# Substitutions in a minibinder against an NADPH-dependent FMN reductase

The target was the NADPH-dependent FMN reductase from Hyphomicrobiales.

Target sequence: MLRIVGVTGSVSSPSRTRAVVEATLARIGDAPDVERTLIDVAELLPWLAIRCRDEASPPILHALDAIEGADLLIVGTPVYKGSYTGMLKHLFDLLNYPALFKTPVGLIAVGGSDRHALVIEHELRPLFGFFGAKTLPTGIFLSDKTIEGGRVTDDAANARLDHLVGEAVHELDLVRLRKAKASTN

Starting minibinder: SEEKFEYRVKEMRRWFRKAFIDFGLSEKEADEILDELLDKYKEKVKENGYTKENYYWLVNRLKYEARKRLKKVEDLEELEEFFEMAKEQFQ

In silico complex, binder last:
């Protein structure tokens, strides 16, 4: 069983970011051996005002366990003040540091202006670099206007999303091979 | 508390196991190492408390046993990096 996990950093519901992440997970993991989970920061807010993991309630512990157990992670965030959301960062502050080592991570950001496109390389990739994660080469920045009804409407944006999905599927195939090899011995 | 410690041991077992398989150990090898050394770690903590010294003992022993069973020295730098990150996790 392969586990793919989406994490969405919006503090509001409904969220265009969440819709894109859910659709991306569905494209990557439409197979009988893949389990999909979505961790939505907006749903965690009632329990997220804690100083450390030792204070975490069950909803937070479940989210952290899901993220740490992922074979592949898709992280999507709206751009707040030029970066990922503060509450997304706080959720990741609670992780066990080694848990994401070499975990494949796809990065998605949604902003109101194309001037924020560098948020992938300047904010998100370094965050997951600290964890030693294997961030996928294709990062996705989307303008709000390219998302309607939870769907990406722009052809160039869809082509980049296709590349990310292909990279994620490849990484899952590598994980599948490693798990199959590990189970035969 | 004892409940929180047991939960933390369960968490450690999970991400160590995931890493061991990624480095190339079989499930059997990973589980044998983890079952033995986490049981010993629990006894050390019961006797001497949850300390940096007991935790570093665990991490160093896990690294040694995993490395001993890896037949290829591919990505030795990654193995070292992972175990350094594991040490930094304490507290």
């Amino acid at each position: 069983m392969l586990r793919i996990v989406g994490v969405t950093g919006s503090v509001s519901s409904p969220s265009r970011t969440r819709a894109v992440v859910e659709a991306t997970l569905a494209r990557i993991g439409d197979a009988p051996d893949v389990e999909r989970t979505l961790i939505d920061v907006a749903e965690l807010l009632p329990w997220l005002a804690i100083r450390c993991r030792d204070e975490a309630s069950p909803p937070i512990l479940h989210a952290l366990d899901a993220i740490e157990g992922a074979d592949l992670l898709i992280v999507g965030t709206p751009v707040y003040k030029g970066s990922y959301t503060g509450m997304l960062k706080h959720l990741f502050d609670l992780l066990n540091y080694p848990a994401l080592f070499k975990t494949p991570v796809g990065l998605i950001a949604v902003g109101g202006s194309d001037r924020h496109a560098l948020v992938i390389e300047h904010e998100l990739r370094p965050l997951f670099g600290f964890f030693g994660a294997k961030t996928l080469p294709t990062g996705i920045f989307l303008s709000d206007k390219t998302i309607e009804g939870g769907r990406v409407t722009d052809d160039a944006a869809n082509a980049r999303l296709d590349h990310l999905v292909g990279e994620a599927v490849h990484e899952l195939d590598l994980v599948r091979l490693r798990k199959a090899k590990a189970s035969t011995n | 508390s004892e409940e929180k410690f047991e939960y933390r041991v369960k968490e450690m077992r999970r991400w160590f196991r995931k890493a061991f398989i990624d480095f190339g150990l079989s499930e059997k090898e990973a589980d044998e190492i983890l079952d033995e050394l986490l049981d010993k770690y629990k006894e050390k903590v019961k006797e001497n408390g949850y300390t940096k010294e007991n935790y570093y003992w665990l991490v160093n022993r896990l690294k040694y046993e995993a490395r001993k069973r890896l037949k290829k020295v591919e990505d030795l730098e990654e193995l070292e990096e992972f175990f350094e990150m594991a040490k930094e996790q304490f507290q």

Every structure and binding outcome below came from prediction, and none was measured.

## 1. K18Q

K18Q, in binder helix 1, was predicted to weaken binding greatly. The lysine had hydrogen-bonded to target T103 and the backbone of E68 and A70, whereas glutamine only grazed them. A shorter, neutral side chain probably could not replace an ammonium group held among these oxygens. Binder M85 also lost its packing against target P98.

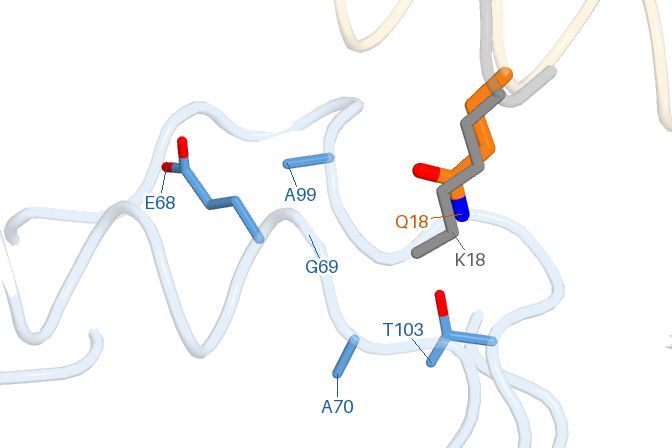
K18Q beside target E68, A70 and T103, with the old side chain in gray, the new one in orange and target residues in blue. Throughout, dashed lines are the polar contacts of just the one model drawn; only those that persist from model to model count as bonds in the text.

## 2. R8K

R8K, also in helix 1, left predicted binding about the same. Both arginine and lysine formed a salt bridge with target D54, suggesting that either positive group served here. The starting design remained the parent.

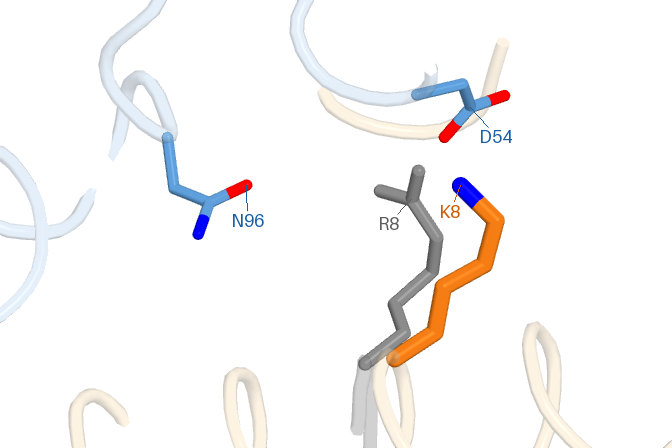
R8K with target D54 and N96.

## 3. D22E and E81K

Combining D22E in helix 1 with E81K in helix 4 made little difference to the calculation. The longer E22 kept the salt bridge to target R178 and added packing against it and K102, while K81 largely gave up contact with target F101. Binder K18 lost its bond to the target E68 backbone, and binder M85 its packing on P98. Gains and losses may have cancelled, and neither substitution was kept.

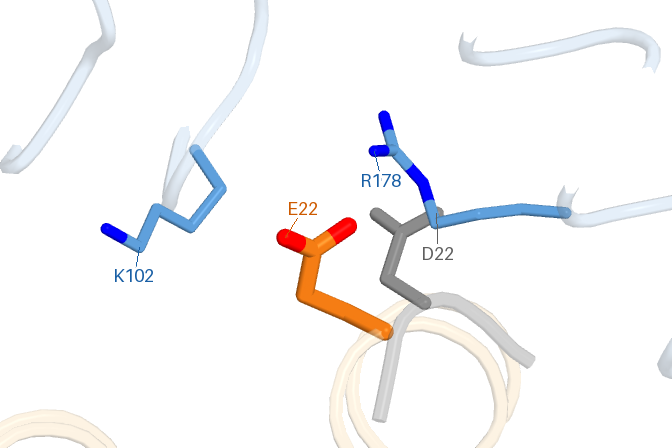
D22E with target K102 and R178.

## 4. K18F

The calculation strongly disfavored K18F. The variant could not be placed reliably on the target, so its contacts were unknown. A phenyl ring cannot donate the hydrogen bonds that lysine made, a plausible cause that also fitted the glutamine result.

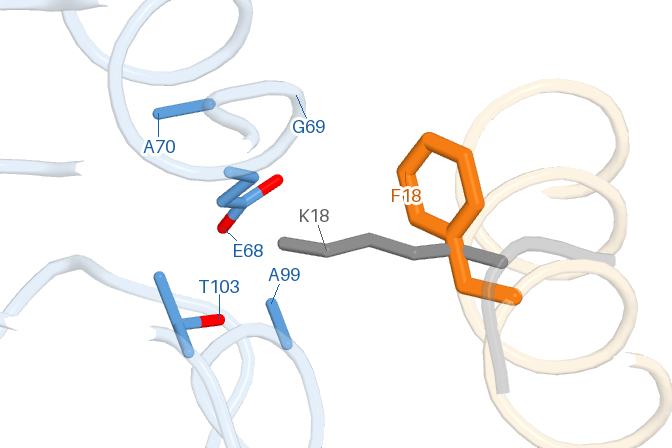
K18F near target E68, A70 and T103.

## 5. K18S and M85I

K18S together with M85I in helix 4 was predicted to weaken binding sharply, and the modelled complex was too uncertain to interpret. Serine was probably too short to reach the lysine's partners. Branched isoleucine may also have fitted poorly where methionine had lain against target Y97, P98, F101 and F131, but its effect was not isolated.

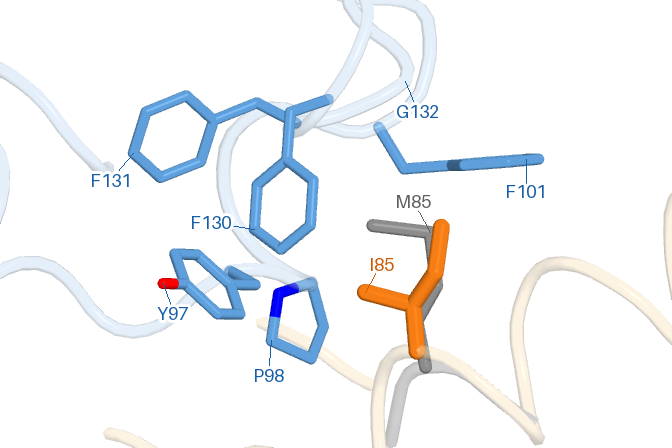
M85I among target Y97, P98, F101 and F131.

## 6. A86I

A86I, in helix 4, was heavily disfavored by the calculation. Alanine had scarcely reached target P98, and isoleucine packed against it. However, binder Y7 lost its contacts with target L61 and D65, binder K18 lost its bond to the target E68 backbone, and binder E11 came near that same acidic residue. The added bulk may have shifted how helix 1 sat.

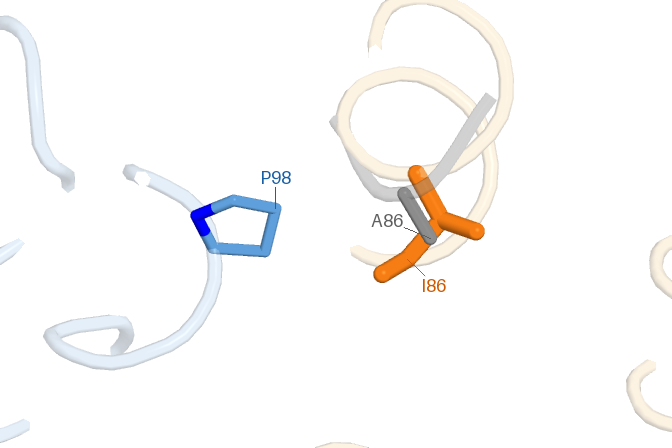
A86I next to target P98.

## 7. E27N and Q89N

The variant carrying E27N in helix 2 and Q89N in helix 4 was predicted to strengthen binding, and it became the parent. N27 kept the backbone hydrogen bond and packing with target A182 but no longer packed against S183. N89 retained the glutamine's hydrogen bonds to target N96 and the Y97 backbone, and extended its packing from N96 and P98 to Y97. The shorter amide may have fitted this loop more closely, although neither substitution was tested alone.

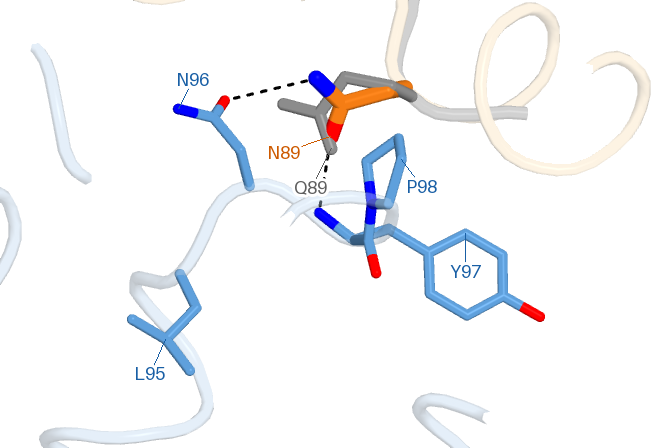
Q89N with target N96, Y97 and P98.

## 8. M85W

Against the new parent, M85W brought a large drop in predicted binding. Tryptophan covered the same target residues as methionine, Y97, P98, F101 and F131, and added a hydrogen bond from its backbone to Y97. Elsewhere, target E68 lost its backbone bond with binder K18 and lay near the like-charged binder E11. The rigid indole was possibly too large to fit without disturbing helix 1.

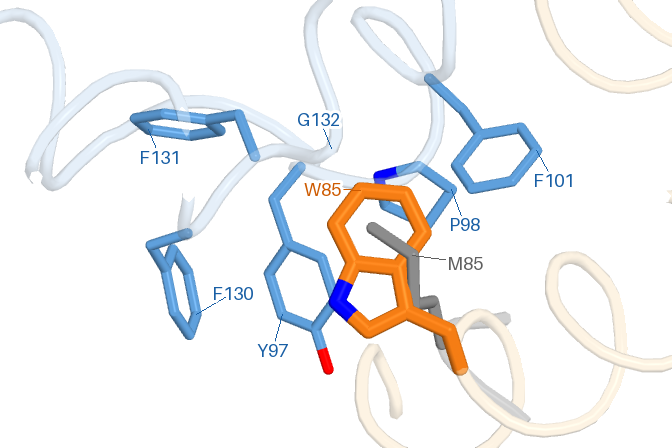
M85W among target Y97, P98, F101 and F131.

## 9. E11N

E11N, in helix 1, was essentially neutral in the calculation and was not kept. Glutamate had formed a salt bridge with target R53 and a hydrogen bond with N96, while sitting near the negative D65. Asparagine hydrogen-bonded to target D65, E68 and N96, and binder Y7 gained a bond to target R53. New bonds and reduced repulsion may have offset the lost salt bridge.

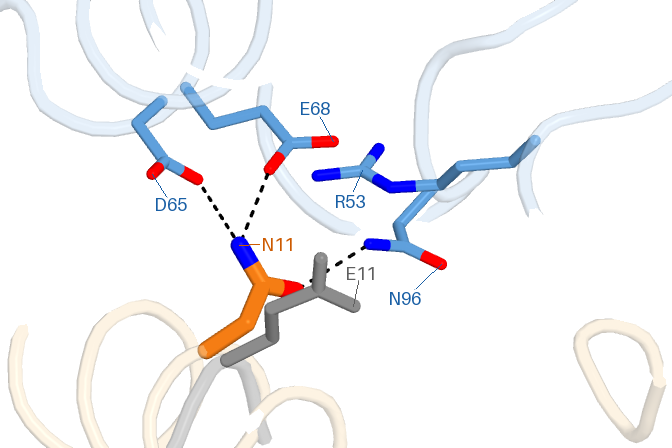
E11N with target R53, D65, E68 and N96.

## 10. A86I

A86I, now on the parent carrying N27 and N89, was again predicted to weaken binding greatly. Isoleucine gained packing against target P98, but binder F82 and M85 both lost theirs, and binder R14 stopped packing on target D65. A new hydrogen bond from binder E88 to target Y97 did not compensate. The lost contacts differed from those in variant 6, yet both results suggested crowding at position 86.

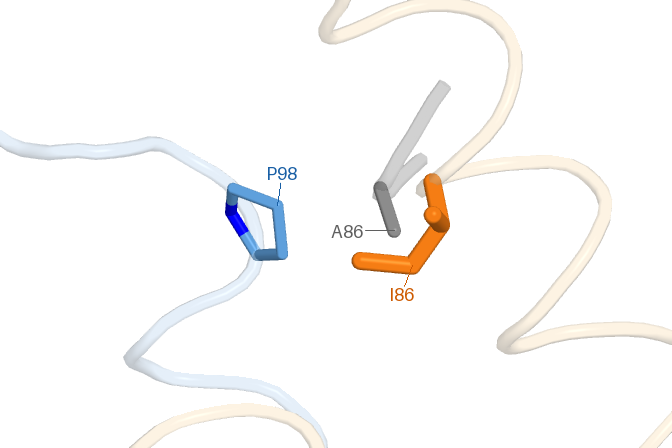
A86I beside target P98.

## 11. E78D

Predicted binding hardly moved with E78D in helix 4, and the parent stood. Aspartate preserved the salt bridge to target K102 and the contact with F101, giving up only the packing against K102. The extra methylene of glutamate appeared dispensable.

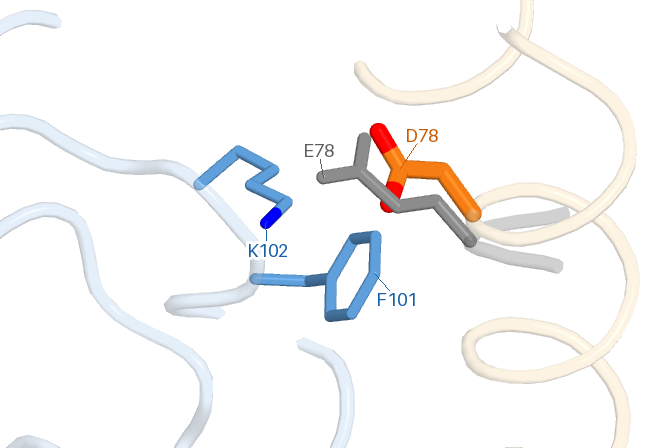
E78D with target F101 and K102.

## 12. D22Y

D22Y, in helix 1, was favored by the calculation and carried forward. Aspartate's salt bridge with target R178 gave way to tyrosine packing against F101, K102 and R178, and binder E11 gained packing on target R53. An aromatic ring can lie against both a phenylalanine and the long aliphatic stems of basic residues. That broader contact was probably worth more than the charge pair, and it included F101, on which glutamate at this position had not packed.

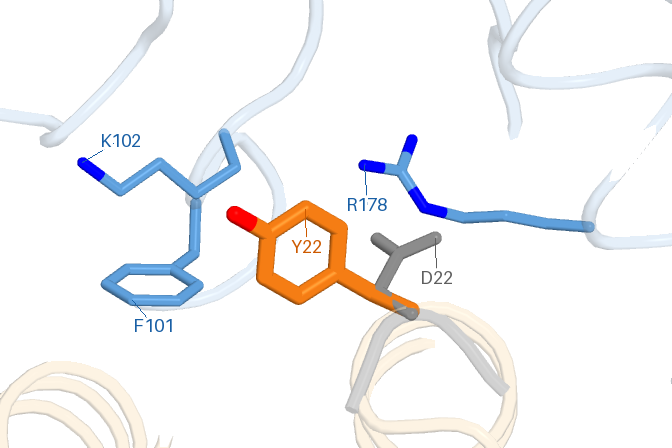
D22Y with target F101, K102 and R178.

## 13. S26T

S26T, in the loop after helix 1, had no appreciable effect on predicted binding and was set aside. Serine had rested against target N185, whereas threonine only skimmed A182, T184 and N185. This contact with the end of the target chain seemed to contribute little.

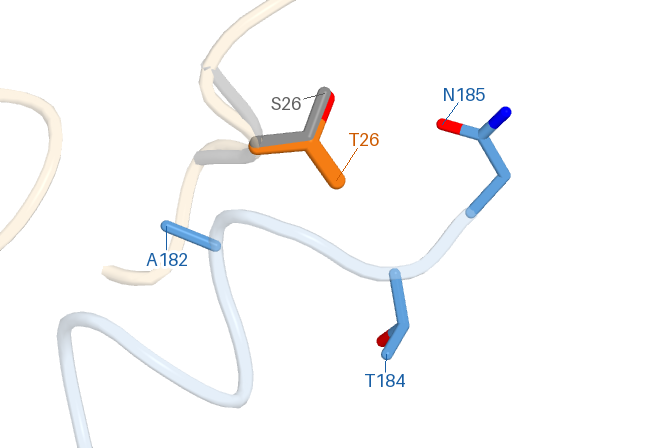
S26T near target A182, T184 and N185.

## 14. K4I

The calculation was indifferent to K4I, near the start of helix 1. In the parent, lysine simply packed against target D54, and isoleucine did likewise, so the positive charge appeared unnecessary. Binder N89 lost its packing on target Y97 at no evident cost. The parent was retained.

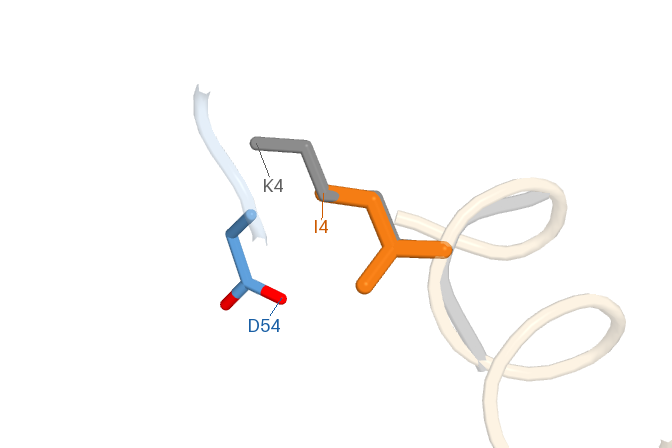
K4I beside target D54.

## 15. S26M and F82L

Pairing S26M in the loop with F82L in helix 4 was predicted to weaken binding. Methionine packed against target A182 and T184 in place of N185. Leucine kept the phenylalanine's contact with target F101 but not with P98. Aromatic rings pack well against proline, so that loss was a plausible cause, though the variant did not separate the two substitutions.

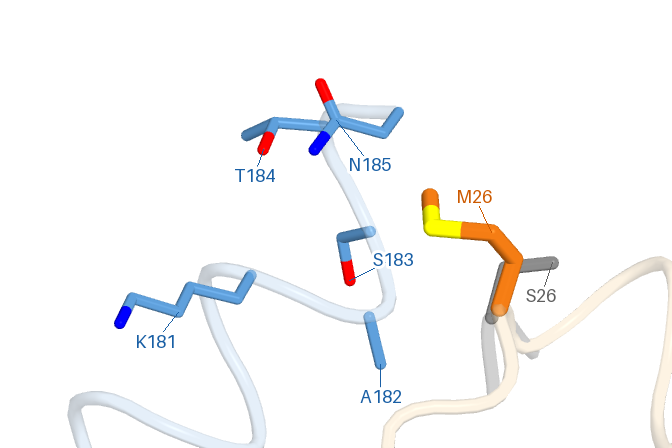
S26M near target A182, T184 and N185.

## 16. E88N

With E88N in helix 4, predicted binding stayed level with the parent, which was kept. Both side chains packed against target Y97, a contact that apparently needed neither glutamate's charge nor its length.

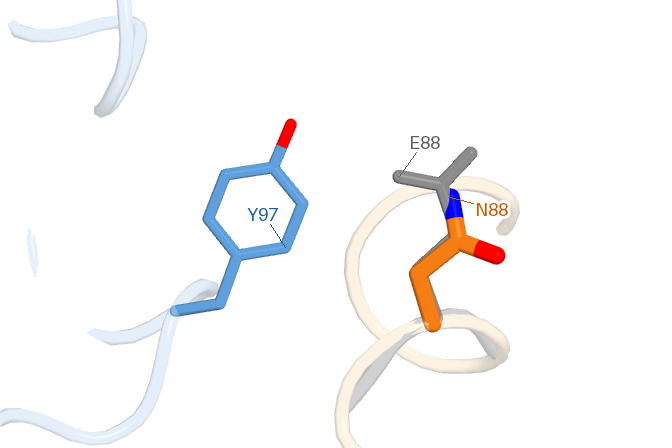
E88N next to target Y97.

## 17. E11D

E11D was neither favored nor disfavored by the calculation and was not adopted. Aspartate held the salt bridge to target R53 but lost the packing there and the hydrogen bond to N96, and it lay near both D65 and E68. Binder R14 gained a salt bridge with target E68 while approaching the positive R53. These changes may have balanced on a patch of mixed charge.

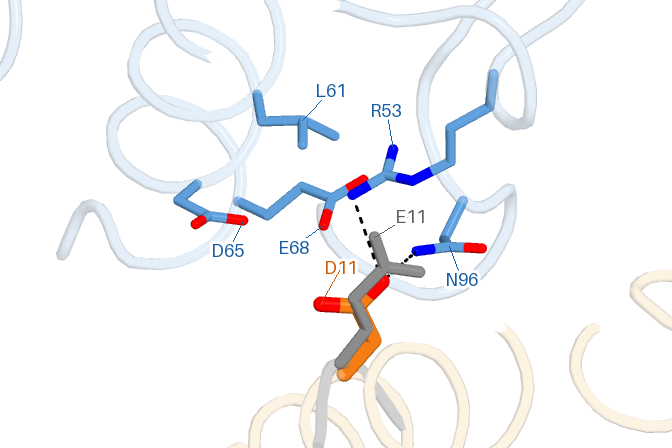
E11D with target R53, D65, E68 and N96.

## The final design and what the predictions favored

The best design carried D22Y, E27N and Q89N. Its interface was modelled with confidence, and it was predicted to bind much more strongly than the starting design.

Final sequence: SEEKFEYRVKEMRRWFRKAFIYFGLSNKEADEILDELLDKYKEKVKENGYTKENYYWLVNRLKYEARKRLKKVEDLEELEEFFEMAKENFQ

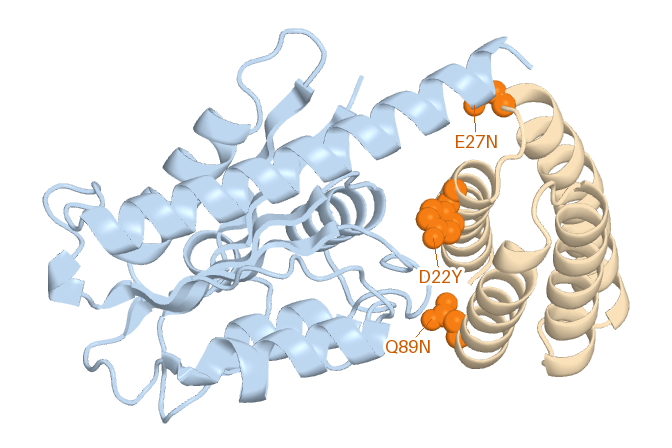
The final complex, with the target in pale blue, the binder in pale orange and the side chains from D22Y, E27N and Q89N as orange spheres.

Binder helices 1 and 4 carried most of the interface. On helix 1, the predictions favored lysine at position 18, which in the final model bonded to target T103 and the backbone of E68, A70 and A99. At position 22 they preferred tyrosine to aspartate, its ring lying against target F101, K102 and R178. Binder Y7 and R14 engaged target D65, and binder W15 covered target N96, P98 and A99, but these positions were never varied.

On helix 4, the favored arrangement placed flexible M85 and aromatic F82 against the hydrophobic patch around target P98 and F101, with a small alanine at 86. An amide at binder position 89 bonded to target N96 and the Y97 backbone, with asparagine favored jointly with binder N27. Binder positions 4, 8, 11, 26, 78 and 88 tolerated the single substitutions tried, without gain.

The predictions argued most strongly against replacing binder K18 or adding bulk at positions 85 and 86, where new local contacts came with losses elsewhere in the interface.